Scientist: The target is protein TraK from Halomonadaceae: MNYSELIEGLKREDEEKAKTYGRYAFLKFRDEIKEALDNGYSAIAIWEHLSESGDMPVKYNQFTVYIRKFITKKL

The starting nanobody is: QVQLQESGGGTVQPGGSLKLSCSAAPEDTPRIYSMGWFRQAPGQEREFVAGISRVLRIAYYADSVKGRFTISRDNAMNAVYLQMNSVKAEDTAVYYCAANTEPRSVRRESSYDYWGQGTQVTVSS

Computed backbone of the complex, before any changes:
């Protein structure tokens, strides 16, 4: 029981770090992503370029969630 | 900290071609994200011409130059080039190379912290 709670706590901590890192990576590039979208580039193409360079360590679905949250819903 | 060196300006006939070059000095050069070209004609505000992002590798053009100018970038050399074809009298301006070290909008003048001294392009008969 104590070890199970410890493992779950460590999993939550890892998830929070990954979520925080992914959010910061997205916000770092937010203005370039918005500009690319406004100029007709697809979200998938933008994500592929950023992932290839190692600058977007998030899965595509999460990337689209960030677009809705930080670009289309206005900060 | 980033020093940009422009070259290739000069006089060209309408309908002609000219290639501009800009490079960052290799010493103490931080990671450059975007590089671009702006221009300023006498009595006009400086305007975006073309720019390119290192990471997205997306080229952007002002509508007035689309289809005539081509920007390219050599990331290993921290260099950017502007091929100007089918030039018009309206292209006469001082052309400035610009760079930033954070990923910001490529089209926006305020995105760029480092600027070259400018190179004159004159389109005349």
């Amino acid at each position: 029981m104590n070890y199970s709670e410890l493992i779950e706590g460590l999993k939550r901590e890892d998830e929070e770090k990954a979520k925080t890192y992914g959010r910061y990576a997205f916000l770092k590039f937010r203005d370039e992503i918005k500009e690319a979208l406004d100029n007709g580039y697809s979200a998938i193409a933008i994500w592929e370029h950023l992932s290839e360079s190692g600058d977007m360590p998030v899965k595509y679905n999460q990337f689209t969630v960030y677009i809705r949250k930080f670009i289309t819903k206005k900060l | 900290q980033v020093q940009l060196q422009e070259s290739g300006g000069g006089t060209v006939q309408p309908g002609g071609s000219l290639k501009l070059s800009c490079s960052a000095a290799p010493e103490d050069t931080p990671r450059i994200y975007s590089m671009g070209w702006f221009r300023q004609a006498p009595g006009q505000e400086r305007e975006f011409v073309a720019g390119i992002s290192r990471v997205l590798r997306i080229a952007y053009y002002a509508d007035s130059v689309k289809g005539r100018f081509t920007i390219s970038r050599d990331n290993a050399m921290n260099a950017v080039y502007l091929q100007m074809n089918s030039v018009k009298a309206e292209d006469t301006a001082v052309y400035y190379c610009a760079a930033n070290t954070e990923p910001r909008s490529v089209r926006r003048e305020s995105s760029y912290d480092y600027w070259g001294q400018g190179t004159q392009v004159t389109v005349s008969s």

Colleague: All structures and outcomes here are inferred from computer predictions, not measured.

Scientist: Numbering sequentially along each chain, what does S34Y in the binder's CDR1 do?

Colleague: Ser34 hydrogen-bonds to the target's Glu32. The mutant ranks far worse, with no reliable placement on the target. A bulky ring probably cannot fit where serine's small hydroxyl meets the carboxylate.

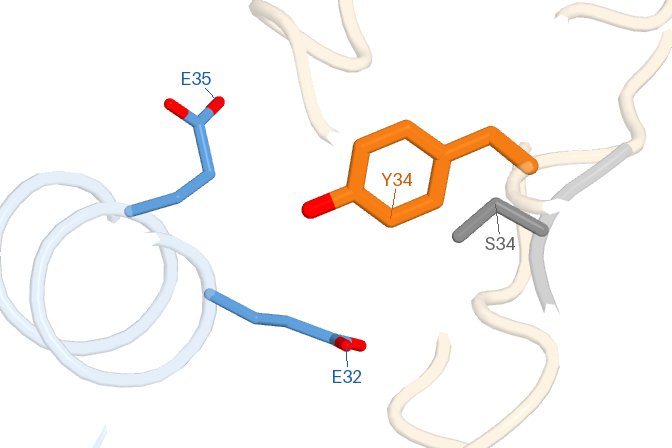
S34Y beside target Glu32 and Glu35, with the old side chain gray, the new one orange and target residues blue. Only one of the repeated predictions is pictured each time, with dashes for its possible hydrogen bonds; the text goes by what most predictions agree on, which may be fewer bonds.

Scientist: What about Y60H/R108H?

Colleague: Tyr60 in CDR2 lies against target Glu35 and Asn39 and hydrogen-bonds to the backbone of Ala36, while Arg108 in CDR3 has no consistent partner. The pair ranks far worse and gives no dependable pose. I suspect the loss of tyrosine's reach, but the swaps aren't separated.

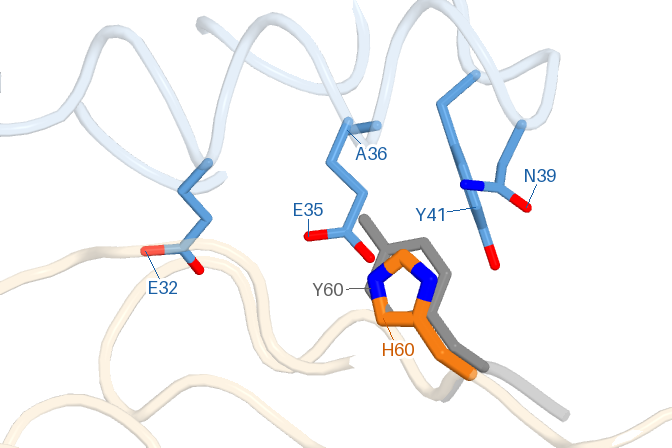
Y60H with target Glu35, Ala36 and Asn39.

Scientist: And R104E?

Colleague: Arg104 in CDR3 only grazes target Asp31 and Glu32. This ranks far worse, and the docking becomes uncertain. Putting a negative charge beside two acidic residues plausibly causes repulsion, even with little direct contact.

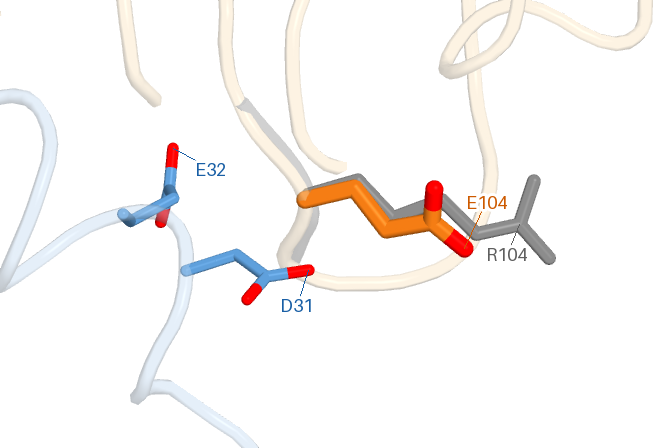
R104E laid onto the parent's pose, near target Asp31 and Glu32.

Scientist: How does Y60W fare?

Colleague: It replaces the tyrosine touching target Glu35, Ala36 and Asn39, and ranks much worse. No convincing complex emerges. Tryptophan is still aromatic, so tyrosine's particular shape or its hydroxyl may be what suits this spot.

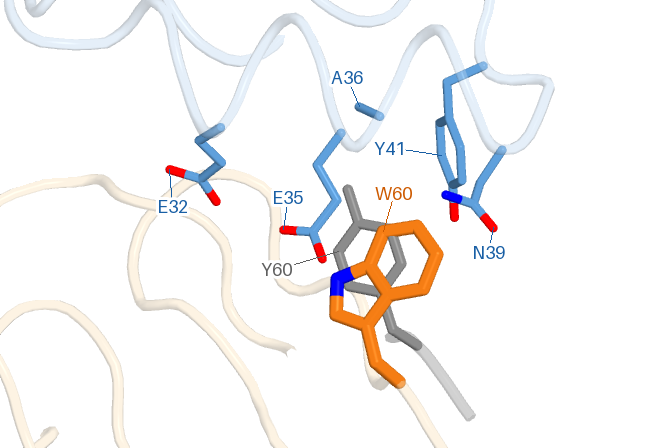
Y60W with target Glu35, Ala36 and Asn39.

Scientist: What happens with V106A?

Colleague: Val106 in CDR3 hydrogen-bonds through its backbone to target Glu35. Alanine ranks far worse, leaving the pose unresolved. It has the same backbone groups, so valine's branched side chain may help hold the loop in position.

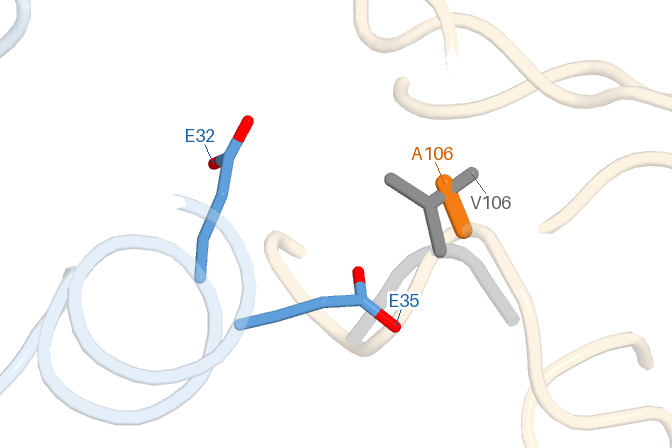
V106A near target Glu32 and Glu35.

Scientist: And S53I/Y60S?

Colleague: Ser53 in CDR2 hydrogen-bonds to target Glu32, and the binder's Tyr60 covers the patch around target Ala36. Together the swaps rank far worse, without a trustworthy pose. Isoleucine lacks a hydroxyl and serine lacks tyrosine's reach, so either could be responsible.

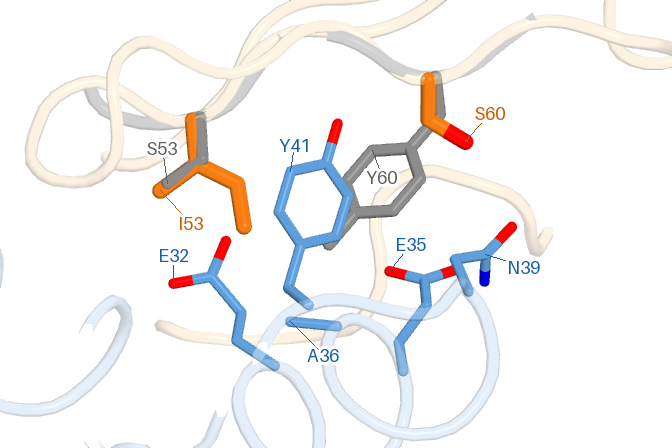
S53I/Y60S laid onto the parent's pose, with target Glu32, Glu35, Ala36 and Asn39.

Scientist: What does R107S do?

Colleague: Arg107 in CDR3 rests against target Glu35, bonds to it through the backbone, and hydrogen-bonds to target Asn39. The mutant ranks better and becomes the parent. Serine gives up the Asn39 contact but keeps the backbone bond and adds a side-chain bond to Glu35. That paired grip on the carboxylate probably anchors the loop.

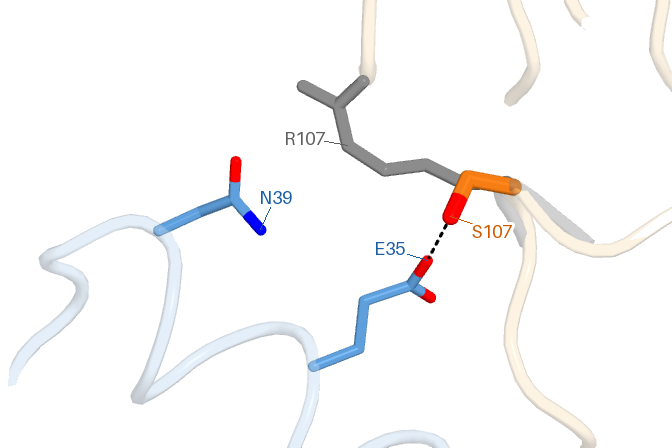
R107S with target Glu35 and Asn39.

Scientist: From there, what about V106L/S107N?

Colleague: Both old residues hydrogen-bond to target Glu35. The result ranks far worse and cannot be placed with confidence. The larger side chains might distort this stretch of loop, though I can't blame either alone.

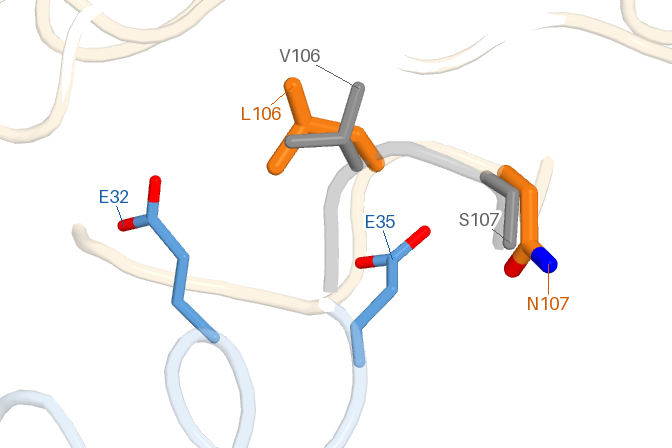
V106L/S107N near target Glu32 and Glu35.

Scientist: And I58L/S105R?

Colleague: Ile58 in CDR2 leans on target Tyr41, and Ser105 in CDR3 brushes target Asp31 and Glu35. This mutant ranks worse. Leu58 touches target Tyr41 and His49, Arg105 lies against both acids, and the binder's Ala59 gains a backbone bond to Tyr41. However, binder Arg57 and Tyr60 lose their hydrogen bonds to target His49 and Ala36, respectively. CDR2 may shift at a net cost.

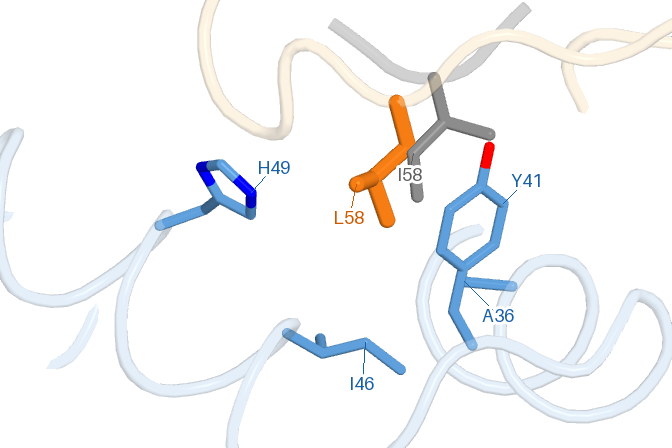
I58L with target Tyr41, Ile46 and His49.

Scientist: How about P30V/S105T?

Colleague: Pro30 in CDR1 has no lasting target contact, and Ser105 just skims target Asp31 and Glu35. The pair ranks better, so both swaps carry forward. Val30 still has no steady partner, while Thr105 settles against Glu35. Relative to the parent, binder Arg31 gains a salt bridge to target Asp55, and binder Ser34 and Pro103 engage target Glu32, all contacts also seen in the starting design. The loops may be better seated, through either swap or both.

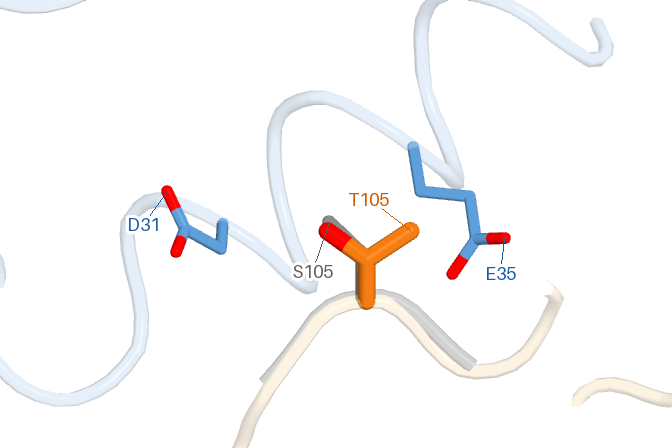
S105T beside target Asp31 and Glu35.

Scientist: What does Y33F change?

Colleague: Tyr33 in CDR1 hydrogen-bonds to target Lys28 and touches Phe29. Phenylalanine ranks better, giving a new parent. Its ring lies against both target residues, which suggests that nonpolar packing serves this spot better than the hydroxyl does.

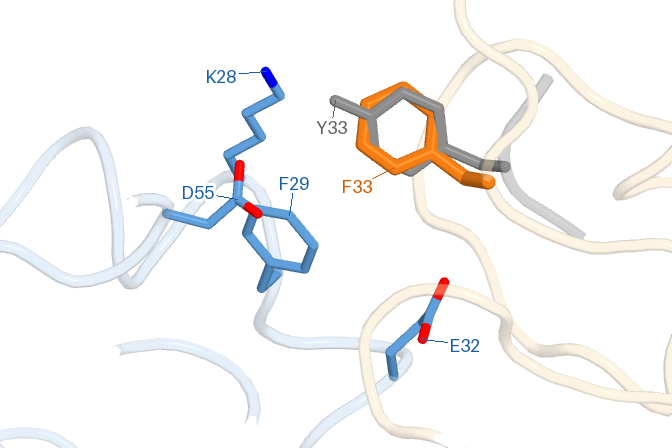
Y33F with target Lys28 and Phe29.

Scientist: And T105N?

Colleague: Thr105 sits against target Glu35. Asparagine ranks far worse. It still touches Glu35, but binder Phe33 loses its contact with target Lys28, as does binder Arg57 with target His49. The whole binder may shift, since the local contacts don't explain so large a drop.

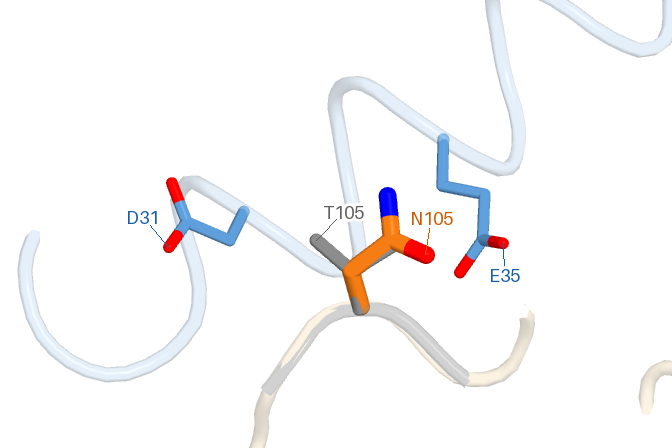
T105N beside target Asp31 and Glu35.

Scientist: What about L56Y in CDR2?

Colleague: Leu56 nestles among target Glu32, Ile46 and Leu50, with a backbone hydrogen bond to His49. The swap ranks far worse. Tyrosine touches Glu32, His49 and Leu50 but loses Ile46 and that bond. Among other rearrangements, binder Arg57 loses its salt bridge to target Glu52. The ring probably fits the pocket poorly and displaces its neighbors.

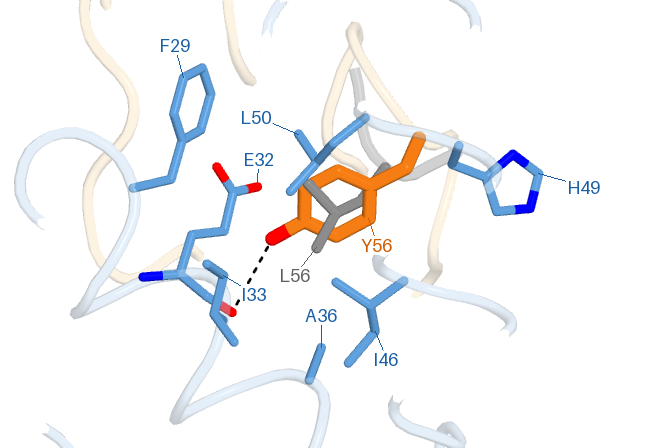
L56Y among target Glu32, Ile46, His49 and Leu50.

Scientist: And L56S?

Colleague: Replacing that same leucine, beside target Ile46 and Leu50, with serine ranks far worse. No reliable pose remains. Serine is likely too small and polar to fill a largely hydrophobic pocket.

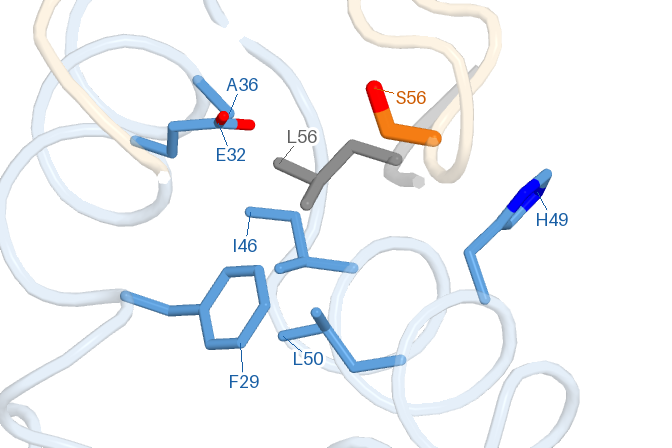
L56S laid onto the parent's pose, among target Glu32, Ile46 and Leu50.

Scientist: How does L56H compare?

Colleague: Here histidine takes leucine's place against target Glu32, Ile46 and Leu50. It ranks far worse than the parent, with the docking in doubt. A flat, polar ring presumably matches those aliphatic neighbors poorly.

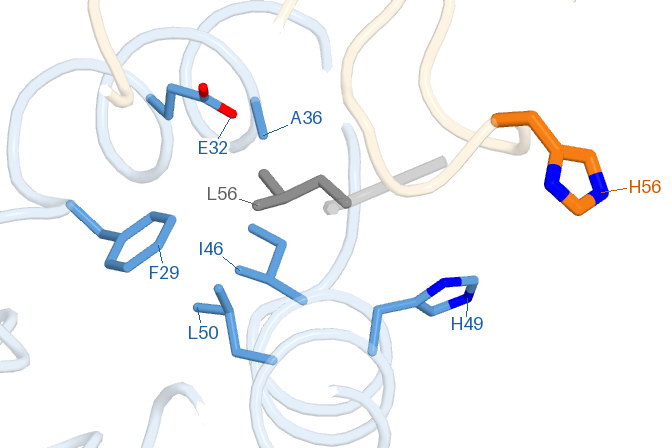
L56H laid onto the parent's pose, among target Ile46, His49 and Leu50.

Scientist: What about L56M?

Colleague: Leucine supplies that pocket packing and the backbone bond to target His49. Methionine ranks worse, though less severely. It keeps the packing partners and adds target Ile33, but the bond disappears. A flexible hydrophobic chain seems to imitate leucine only partly.

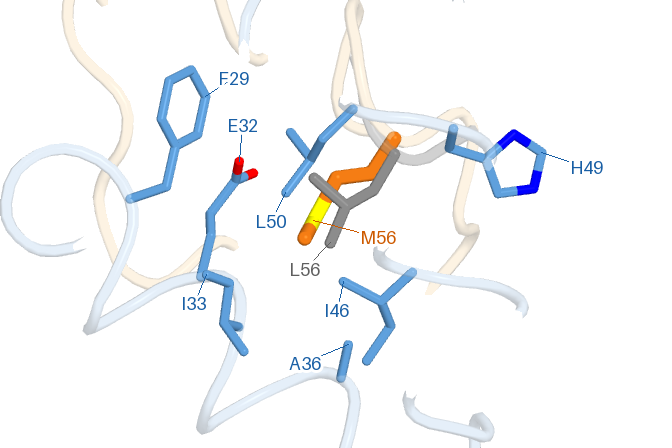
L56M among target Glu32, Ile33, Ile46 and Leu50.

Scientist: And R31Y?

Colleague: Arg31 in CDR1 forms a salt bridge with target Asp55. The mutant ranks worse. Tyrosine finds no stable partner, and binder Arg57 comes away from target His49. Losing the charge pair is the likely cost.

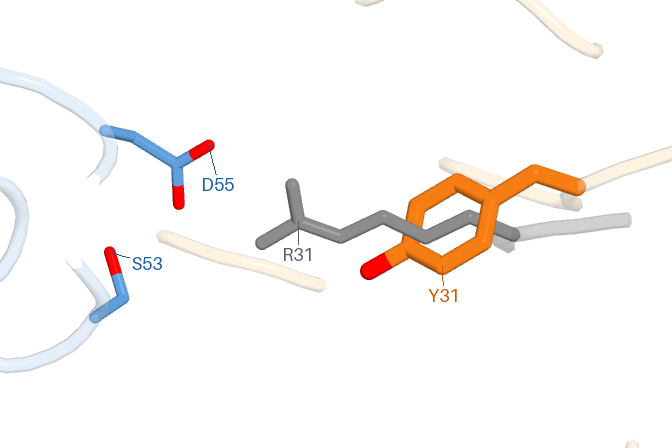
R31Y near target Ser53 and Asp55.

Scientist: What does T105Y do?

Colleague: Thr105 contacts only Glu35 on the target. Tyrosine ranks about level with it, so the parent stays. The new residue hydrogen-bonds to target Arg30 and Asp31 and lies along Asp31, Lys34 and Glu35. That wider footprint brings no evident gain, perhaps because burying charged groups offsets it.

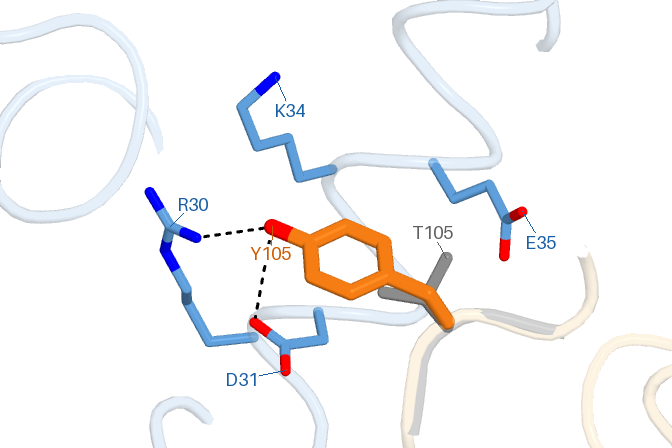
T105Y with target Arg30, Asp31, Lys34 and Glu35.

Scientist: And L56F?

Colleague: Leu56 touches target Glu32, Ile46 and Leu50 and bonds to His49. Phenylalanine ranks far worse. It meets target Ala36, Ile46 and Leu50 but loses Glu32 and the His49 bond, while binder Phe33, Arg57 and Tyr60 each lose a contact. Hydrophobicity alone seems insufficient without leucine's shape.

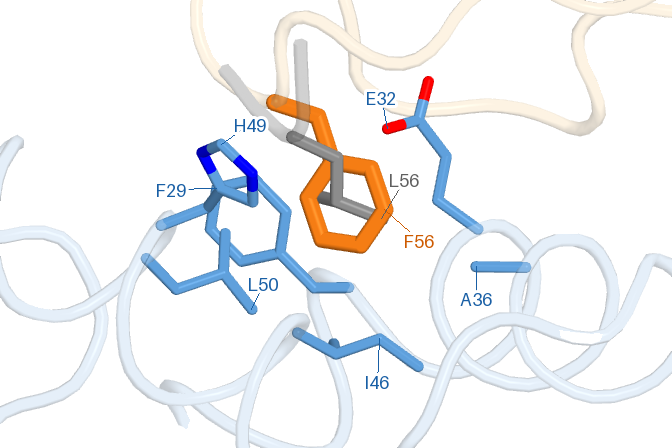
L56F among target Ala36, Ile46 and Leu50.

Scientist: Which design comes out best overall?

Colleague: The one carrying P30V/Y33F/S105T/R107S ranks far better than the start and has a confidently predicted interface: QVQLQESGGGTVQPGGSLKLSCSAAPEDTVRIFSMGWFRQAPGQEREFVAGISRVLRIAYYADSVKGRFTISRDNAMNAVYLQMNSVKAEDTAVYYCAANTEPRTVSRESSYDYWGQGTQVTVSS

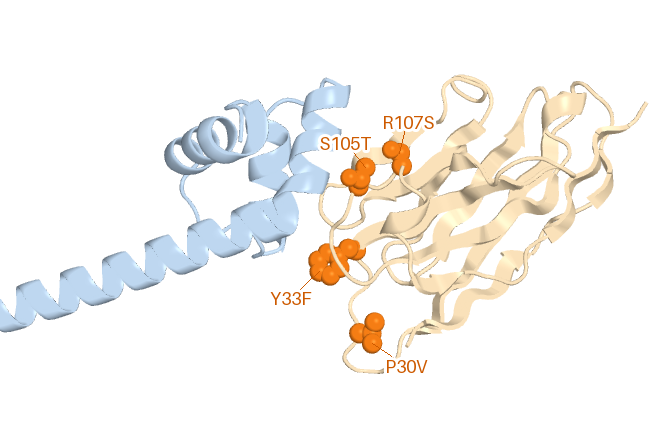
The final complex, with the target pale blue, the binder pale orange and the side chains changed by P30V/Y33F/S105T/R107S as orange spheres.

Scientist: So what does this target want from a binder?

Colleague: The predictions favor small hydrogen-bond donors against its acidic helix, with binder Ser34 and Ser53 at target Glu32 and binder Ser107 at target Glu35, supported by the backbone of binder Val106. Threonine or tyrosine suits neighboring position 105. Positive charge complements the other acids, with binder Arg31 and Arg57 pairing with target Asp55 and Glu52.

They also favor closely fitted packing: binder Leu56 against target Ile46 and Leu50, binder Phe33 against target Lys28 and Phe29, and binder Tyr60 across target Glu35, Ala36 and Asn39. In the binder, they argue against rings or small polar residues at 56, bulk at 34, negative charge at 104, asparagine at 105, and giving up Arg31, Tyr60 or Val106.